Interviewer: This site mixes charged side chains with hydrophobic patches and exposed strand backbone, so a binder has to cover nonpolar surface while satisfying the polar groups beside it. The target is the FDX-ACB domain of the phenylalanine--tRNA ligase beta subunit from Thiobacillus denitrificans, and the binder is a nanobody.

Target sequence: SRFPQVRRDLAFVLDAGLAAGDLLAALREAAPASIRAIEVFDDYRGKGVDQNQKSLAIRVVMQDTERTLTDRDVDEAVQKLVDAAARRCSATLR

Starting nanobody: QVQLQESGGGLVQPGSSLRLSCAASGFNFALYYMAWVRQAPGKGPEWVSSIGYTGGDKWYATSVKGRFSISRDNPSKTLYLQMNSLRPEDSAVYYCARSEYVTPRGELDYRGQGTQVTVSS

Folding the sequences together gives this model.
Amino acid sequence: SRFPQVRRDLAFVLDAGLAAGDLLAALREAAPASIRAIEVFDDYRGKGVDQNQKSLAIRVVMQDTERTLTDRDVDEAVQKLVDAAARRCSATLR
Amino acid sequence: QVQLQESGGGLVQPGSSLRLSCAASGFNFALYYMAWVRQAPGKGPEWVSSIGYTGGDKWYATSVKGRFSISRDNPSKTLYLQMNSLRPEDSAVYYCARSEYVTPRGELDYRGQGTQVTVSS
């Protein structure tokens, strides 16, 4: 596509025992068509995060083949991911 | 359209305090890390402080740690910087910035006019 890609990073706090793949599956199932890729790029356990939890950093790449995405489009897509993470994985924005 | 509007600057004496505000609109404020950046005349932008989504995580440049306090109010879409014990070297235009990254010093999107802080004896 010739339209710009949009990249957002998100950080979620979740149970340390939950596999990163389970979070990714939940996010990918909820992702609207504009989301082209979702990847974990950091797994943090330490200061500022409870011992039974971890922080996963997620990179989200979005693009629409027909037009330039607006801030509203991006925020609505991200909100769907945030909702799915909370419902499926008890994961919340850090 | 994304808007960031800074206020609260002024001309003060060393040792004074100021509280800066940034009104955000046009985006979902709670989904972004936010930051303060400052720029003194003839210098490049300097990162001052960042804050995570909920306000639980906060980061400060070494030059301001212990004197400045960042906070946010997500319901009112407002970012704050409490600046105590101001020094002449704190003089700068202060900008509110939105981050699309989750690192405290990641790439910052600042587009407001800024608010001038001048600390002079």

How do they meet?

Designer: All structures and binding effects here are computed, and none of these binders has been made or assayed. Numbering runs sequentially along each chain, without an antibody scheme. The binder's CDR1 lies against the target helix around Asp75, CDR2 reaches the target's terminal Leu93 and Arg94, and CDR3 follows the strand from Arg7 to Ala11. Each variant is compared with the reference, meaning the best design so far.

Interviewer: What does Y53W do in CDR2?

Designer: It is predicted to impair binding. The binder's Tyr53 hydrogen-bonds to the backbone of target Asp9 and Ala11 and rests against Leu93 and Arg94. Tryptophan may be too bulky for that space, though the variant cannot be placed reliably enough to tell.

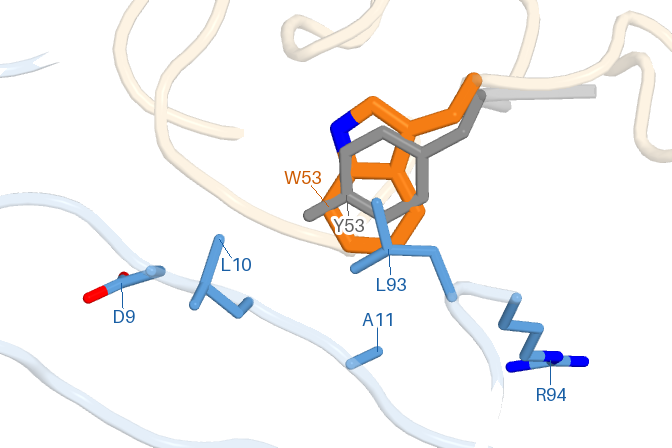
Y53W near target Asp9, Leu10, Ala11, Leu93 and Arg94, with the old side chain gray, the new one orange and target residues blue. Each close-up shows one of several predicted models, with close polar atoms joined by dashes; the text goes by what most predictions agree on, which may be fewer bonds.

Interviewer: And Y53I, at the same position?

Designer: The modelled interface deteriorates, again without a dependable binding geometry. A short, branched side chain may be a poor substitute for a flat ring that spans the target's strand and tail.

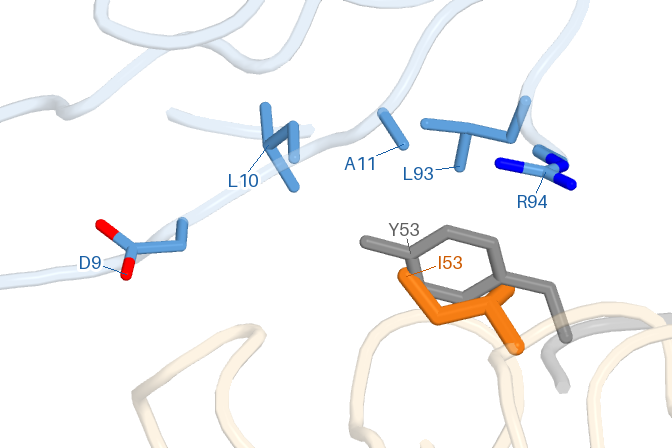
Y53I beside target Asp9, Leu10, Ala11, Leu93 and Arg94.

Interviewer: What about an acid there, Y53D?

Designer: This too is predicted to impair binding. Its contacts are uncertain, but aspartate removes the ring and would put a charge beside target Leu93, plausibly a poor trade even with Arg94 nearby. Tyr53 stays in the reference.

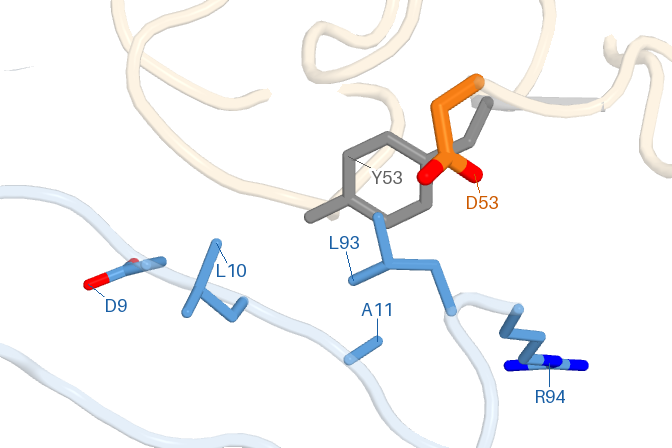
Y53D laid onto the reference pose, with target Asp9, Leu10, Ala11, Leu93 and Arg94.

Interviewer: How does L31S/Y32D fare in CDR1?

Designer: Predicted binding weakens. In the reference, binder Leu31 touches target Asp75 and Val78 and hydrogen-bonds through its backbone to Arg8, while binder Tyr32 hydrogen-bonds to Arg8 and Asp75. The variant has no trustworthy placement. Lost packing or repulsion from Asp75 could be responsible, but the replacements cannot be judged separately.

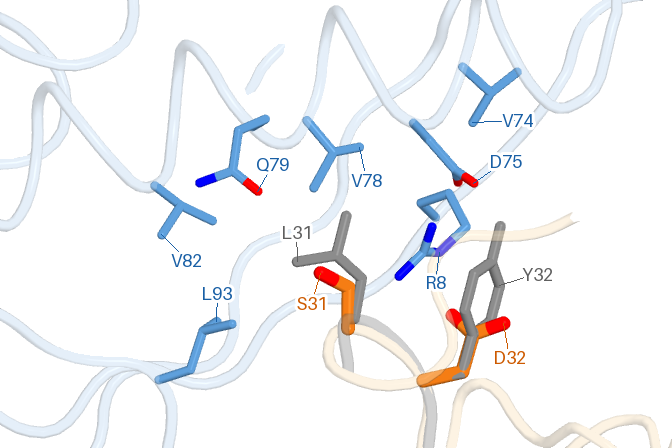
L31S/Y32D laid onto the reference pose, near target Arg8, Asp75 and Val78.

Interviewer: What happens with E100I in CDR3?

Designer: The modelled interface improves greatly, and this variant becomes the reference. Both residues lie against target Arg8 and form a backbone-to-backbone hydrogen bond with Asp9, so the contacts alone do not explain it. Glutamate makes no salt bridge to Arg8, and isoleucine may be easier to bury. Its beta-branched shape also tends to favor strand geometry.

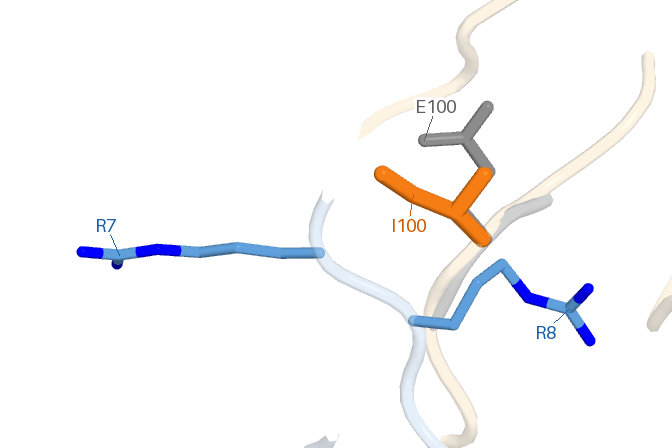
E100I beside target Arg7 and Arg8.

Interviewer: With Ile100 in place, what does L31F/Y53L do?

Designer: It is predicted to impair binding severely. Binder Leu31 fits against the target helix, and Tyr53 now touches target Ala11 as well as Leu93 and Arg94. The variant's arrangement is unresolved, so crowding at 31 and loss of the ring at 53 both remain possible causes.

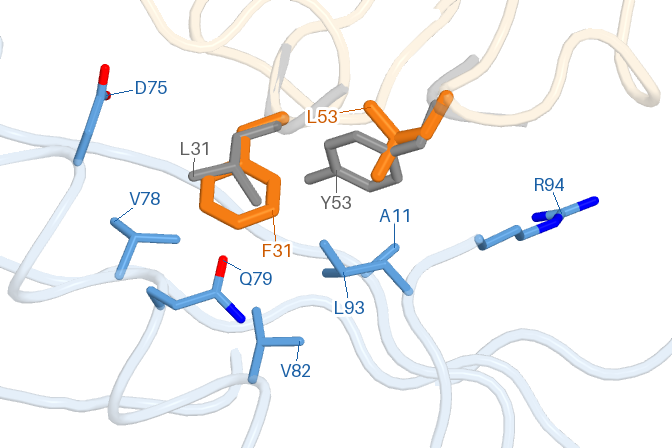
L31F/Y53L near target Ala11, Asp75, Val78, Leu93 and Arg94.

Interviewer: And R105K?

Designer: Predicted binding is essentially unchanged. Neither arginine nor lysine at this CDR3 position makes lasting contact with the target, and the charge is preserved. The reference keeps Arg105.

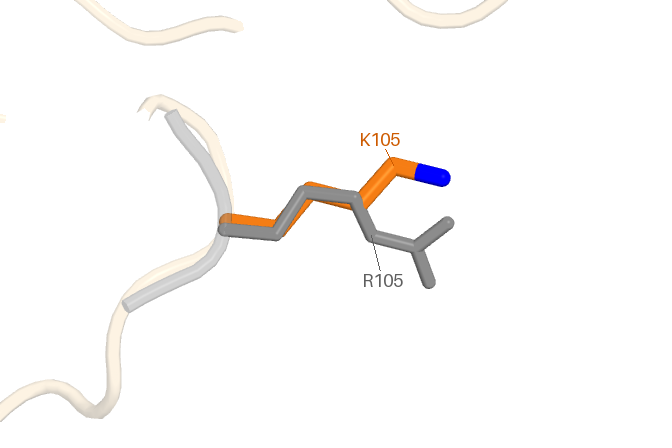
R105K, with no target residue close enough to draw.

Interviewer: What comes of Y32F/D57E?

Designer: The modelled interface deteriorates sharply. Binder Phe32 still touches target Arg8 but loses tyrosine's hydrogen bonds to Arg8 and Asp75. Glu57 keeps the salt bridge that Asp57 makes with target Arg94 and adds packing there. Elsewhere, binder Leu31 loses contact with Asp75, and binder Arg98 loses its salt bridge to target Asp71. The missing hydroxyl is a reasonable suspect, although this pair does not isolate it.

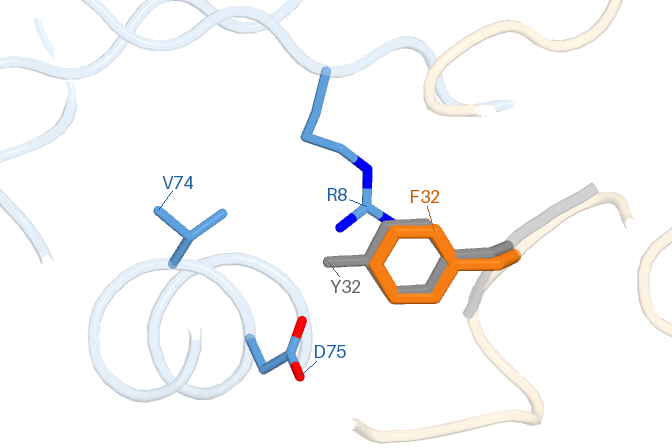
Y32F beside target Arg8, Val74 and Asp75.

Interviewer: How about L31M alone?

Designer: That replacement is predicted to impair binding. Methionine keeps the backbone hydrogen bond to target Arg8 and the contact with Val78, but leaves Asp75. Although binder Tyr101 gains contact with target Arg7, leucine's branched end seems to fit the helix better than a flexible chain does.

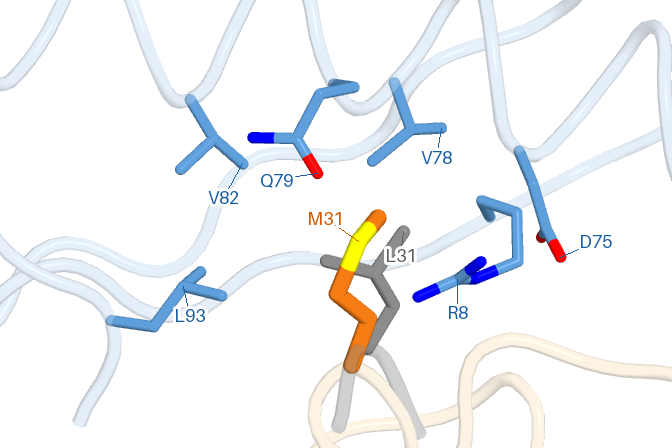
L31M near target Arg8, Asp75 and Val78.

Interviewer: And methionine in CDR3, with V102M?

Designer: Here the modelled interface deteriorates. Binder Val102 covers target Asp9, Leu10 and Ala11, whereas methionine gives up Leu10 and reaches Phe41 and Ala57. Binder Tyr101 gains contact with Asp9, but Leu31 loses its hydrogen bond to target Arg8, and binder Arg98 comes close to that same positive residue. The longer side chain may buy its reach by disturbing the surrounding fit.

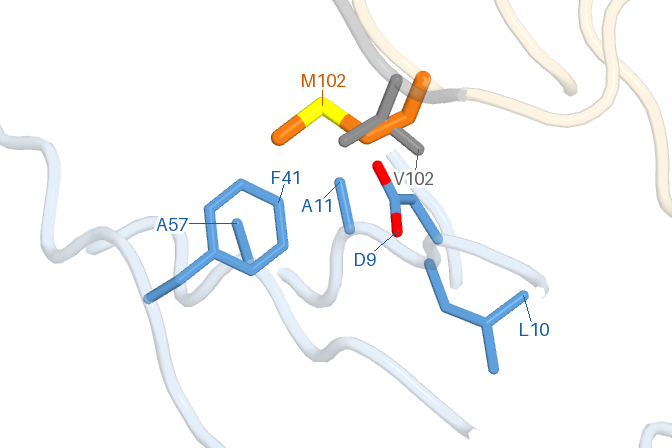
V102M with target Asp9, Leu10, Ala11, Phe41 and Ala57.

Interviewer: What does Y32T give?

Designer: Weaker predicted binding. Threonine has a hydroxyl but appears too short to link target Arg8 and Asp75, and it holds no steady contact. Binder Leu31 trades its usual contacts for target Gln79, binder Tyr53 picks up target Leu10, and binder Arg98 approaches the like charge of Arg8. This suggests that Tyr32 helps position its neighbors.

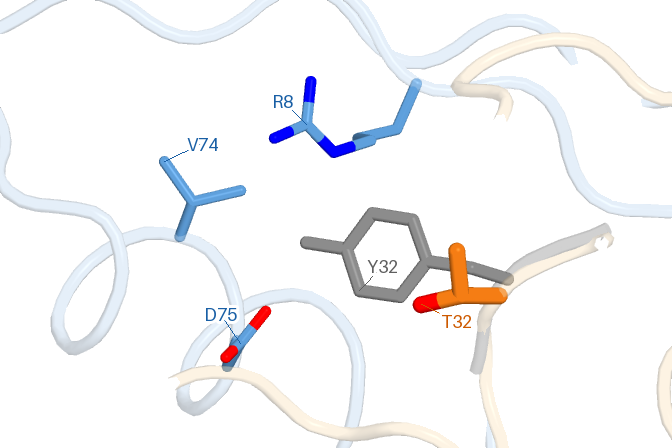
Y32T beside target Arg8, Val74 and Asp75.

Interviewer: And Y32P?

Designer: The modelled interface deteriorates greatly. Proline loses tyrosine's contacts, binder Leu31 loses its backbone hydrogen bond, and binder Arg98 again nears target Arg8. A new salt bridge from binder Asp109 to Arg8 and a contact from Tyr101 to target Arg7 do not compensate. Proline's constrained backbone may also distort CDR1.

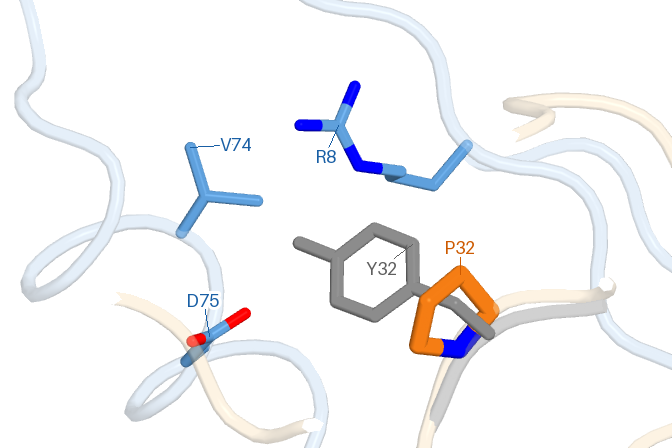
Y32P beside target Arg8, Val74 and Asp75.

Interviewer: Back in CDR2, what does Y53F do?

Designer: It is predicted to improve binding greatly, so Phe53 joins Ile100 in the reference. The hydrogen bonds to the backbone of target Asp9 and Ala11 disappear, but the ring keeps its packing with Ala11, Leu93 and Arg94 and adds Leu10. Binder Tyr101 also gains contact with target Arg7. This pocket apparently prefers a plain aromatic ring, perhaps because the hydroxyl's bonds do not repay the cost of removing it from water.

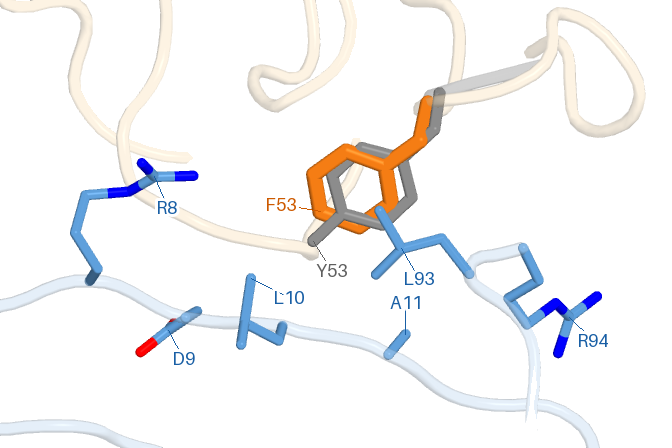
Y53F among target Arg8, Asp9, Leu10, Ala11, Leu93 and Arg94.

Interviewer: How does I100V/Y101G compare with that?

Designer: The modelled interface improves, and both replacements are carried forward. Binder Val100 retains isoleucine's contact with target Arg8 and its backbone bond to Asp9. Gly101 gives up tyrosine's contact with target Arg7 and only grazes Asp9. These contacts do not explain the gain. Glycine might let the loop settle more easily, but neither replacement can be credited alone.

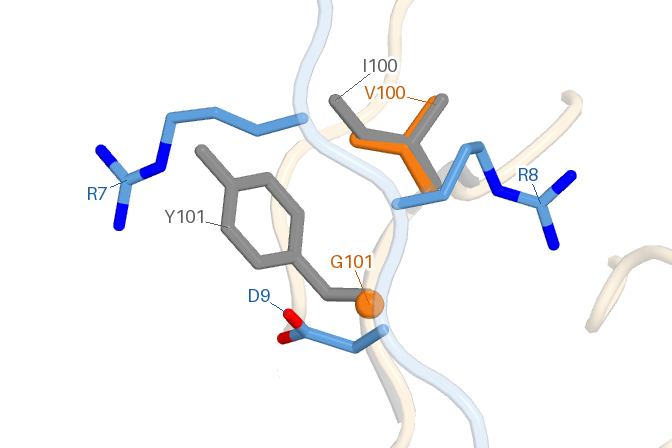
I100V/Y101G along target Arg7, Arg8 and Asp9.

Interviewer: What about Y32W/F53I?

Designer: Together they are predicted to impair binding. Binder Trp32 touches target Arg8 and hydrogen-bonds to Asp75, but lacks tyrosine's bond to Arg8. Ile53 keeps target Leu93 and Arg94 and adds a backbone bond with the latter, while losing Leu10 and Ala11. Binder Val100 also parts from Arg8. Both replacements reduce contact with the strand, so either could contribute.

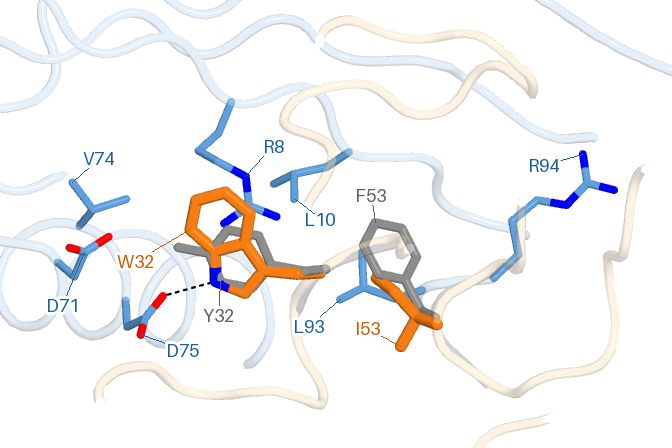
Y32W/F53I near target Arg8, Leu10, Asp75, Leu93 and Arg94.

Interviewer: What is the effect of L31V?

Designer: The modelled interface deteriorates. Like methionine, valine preserves the backbone bond to target Arg8 and the contact with Val78 but loses Asp75. Hydrophobicity alone seems insufficient here, with leucine's length and shape also mattering.

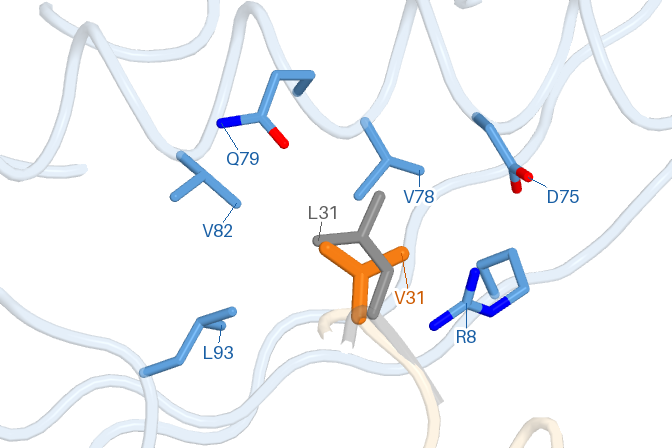
L31V near target Arg8, Asp75 and Val78.

Interviewer: And G52N in CDR2?

Designer: Predicted binding stays about level, so the reference keeps Gly52. Glycine only brushes target Arg94, while asparagine lies against it and hydrogen-bonds to its backbone. The cost of ordering and desolvating the amide may cancel that benefit.

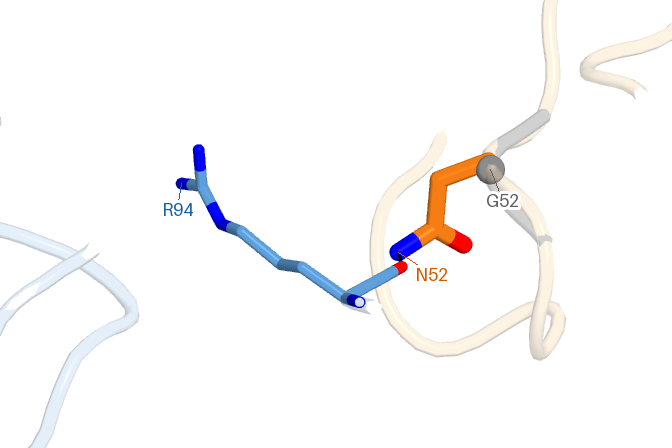
G52N beside target Arg94.

Interviewer: What follows from R98N in CDR3?

Designer: A large loss in predicted binding. Binder Arg98 forms a salt bridge with target Asp71, whereas the shorter, neutral asparagine finds no lasting partner on the target. That charge pair probably anchors the binder at this end of the helix.

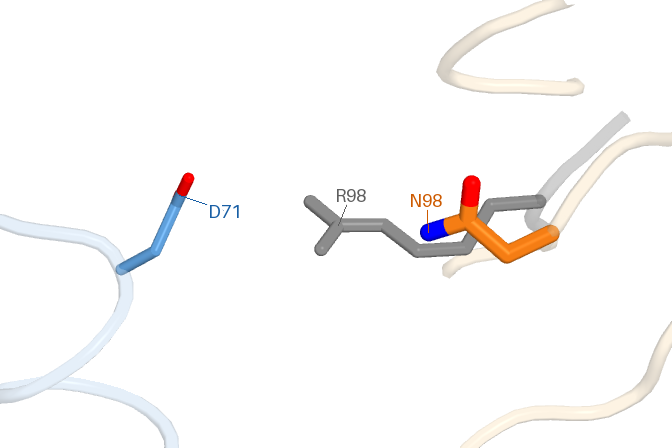
R98N beside target Asp71.

Interviewer: And Y110S?

Designer: The modelled interface is about as good as before. Binder Tyr110 makes only glancing contact with target Asp71 and serine makes none that persists, so there seems little to lose. The reference keeps Tyr110.

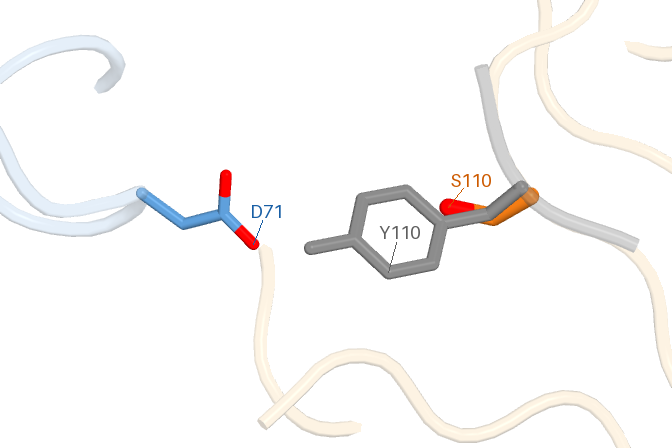
Y110S beside target Asp71.

Interviewer: Which design ranks best overall?

Designer: The one carrying Y53F/E100V/Y101G relative to the start. It is predicted to bind far better than the starting nanobody, and its interface is modelled with confidence.

Its sequence: QVQLQESGGGLVQPGSSLRLSCAASGFNFALYYMAWVRQAPGKGPEWVSSIGFTGGDKWYATSVKGRFSISRDNPSKTLYLQMNSLRPEDSAVYYCARSVGVTPRGELDYRGQGTQVTVSS

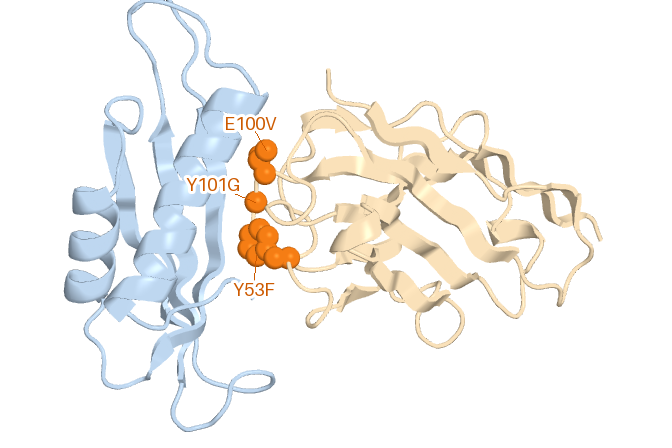
The whole final complex, with the target pale blue, the binder pale orange and the side chains that differ from the start as orange spheres.

Interviewer: So what does this target want from a binder?

Designer: Along the target strand, the predictions favor nonpolar side chains of the right size. Binder position 53 does best with phenylalanine, which reaches target Leu10, Ala11, Leu93 and Arg94. Position 100 suits isoleucine, or valine together with Gly101, lying against target Arg8 while its backbone pairs with Asp9. At 102, compact valine is preferred to methionine.

On the helix side, they favor binder Leu31 against target Asp75 and Val78, Tyr32 linking Arg8 to Asp75, and Arg98 paired with Asp71. Binder Asp57 keeps a salt bridge to target Arg94, though its value is never isolated. The replacements at binder positions 52, 105 and 110 make little difference.

The predictions argue against shortening Tyr32, giving up the Arg98 salt bridge, reshaping Leu31, keeping glutamate at 100, or putting tryptophan, an acid or an aliphatic side chain at 53. They favor preserving the polar network around target Arg8, Asp71 and Asp75, with close nonpolar packing around Leu10.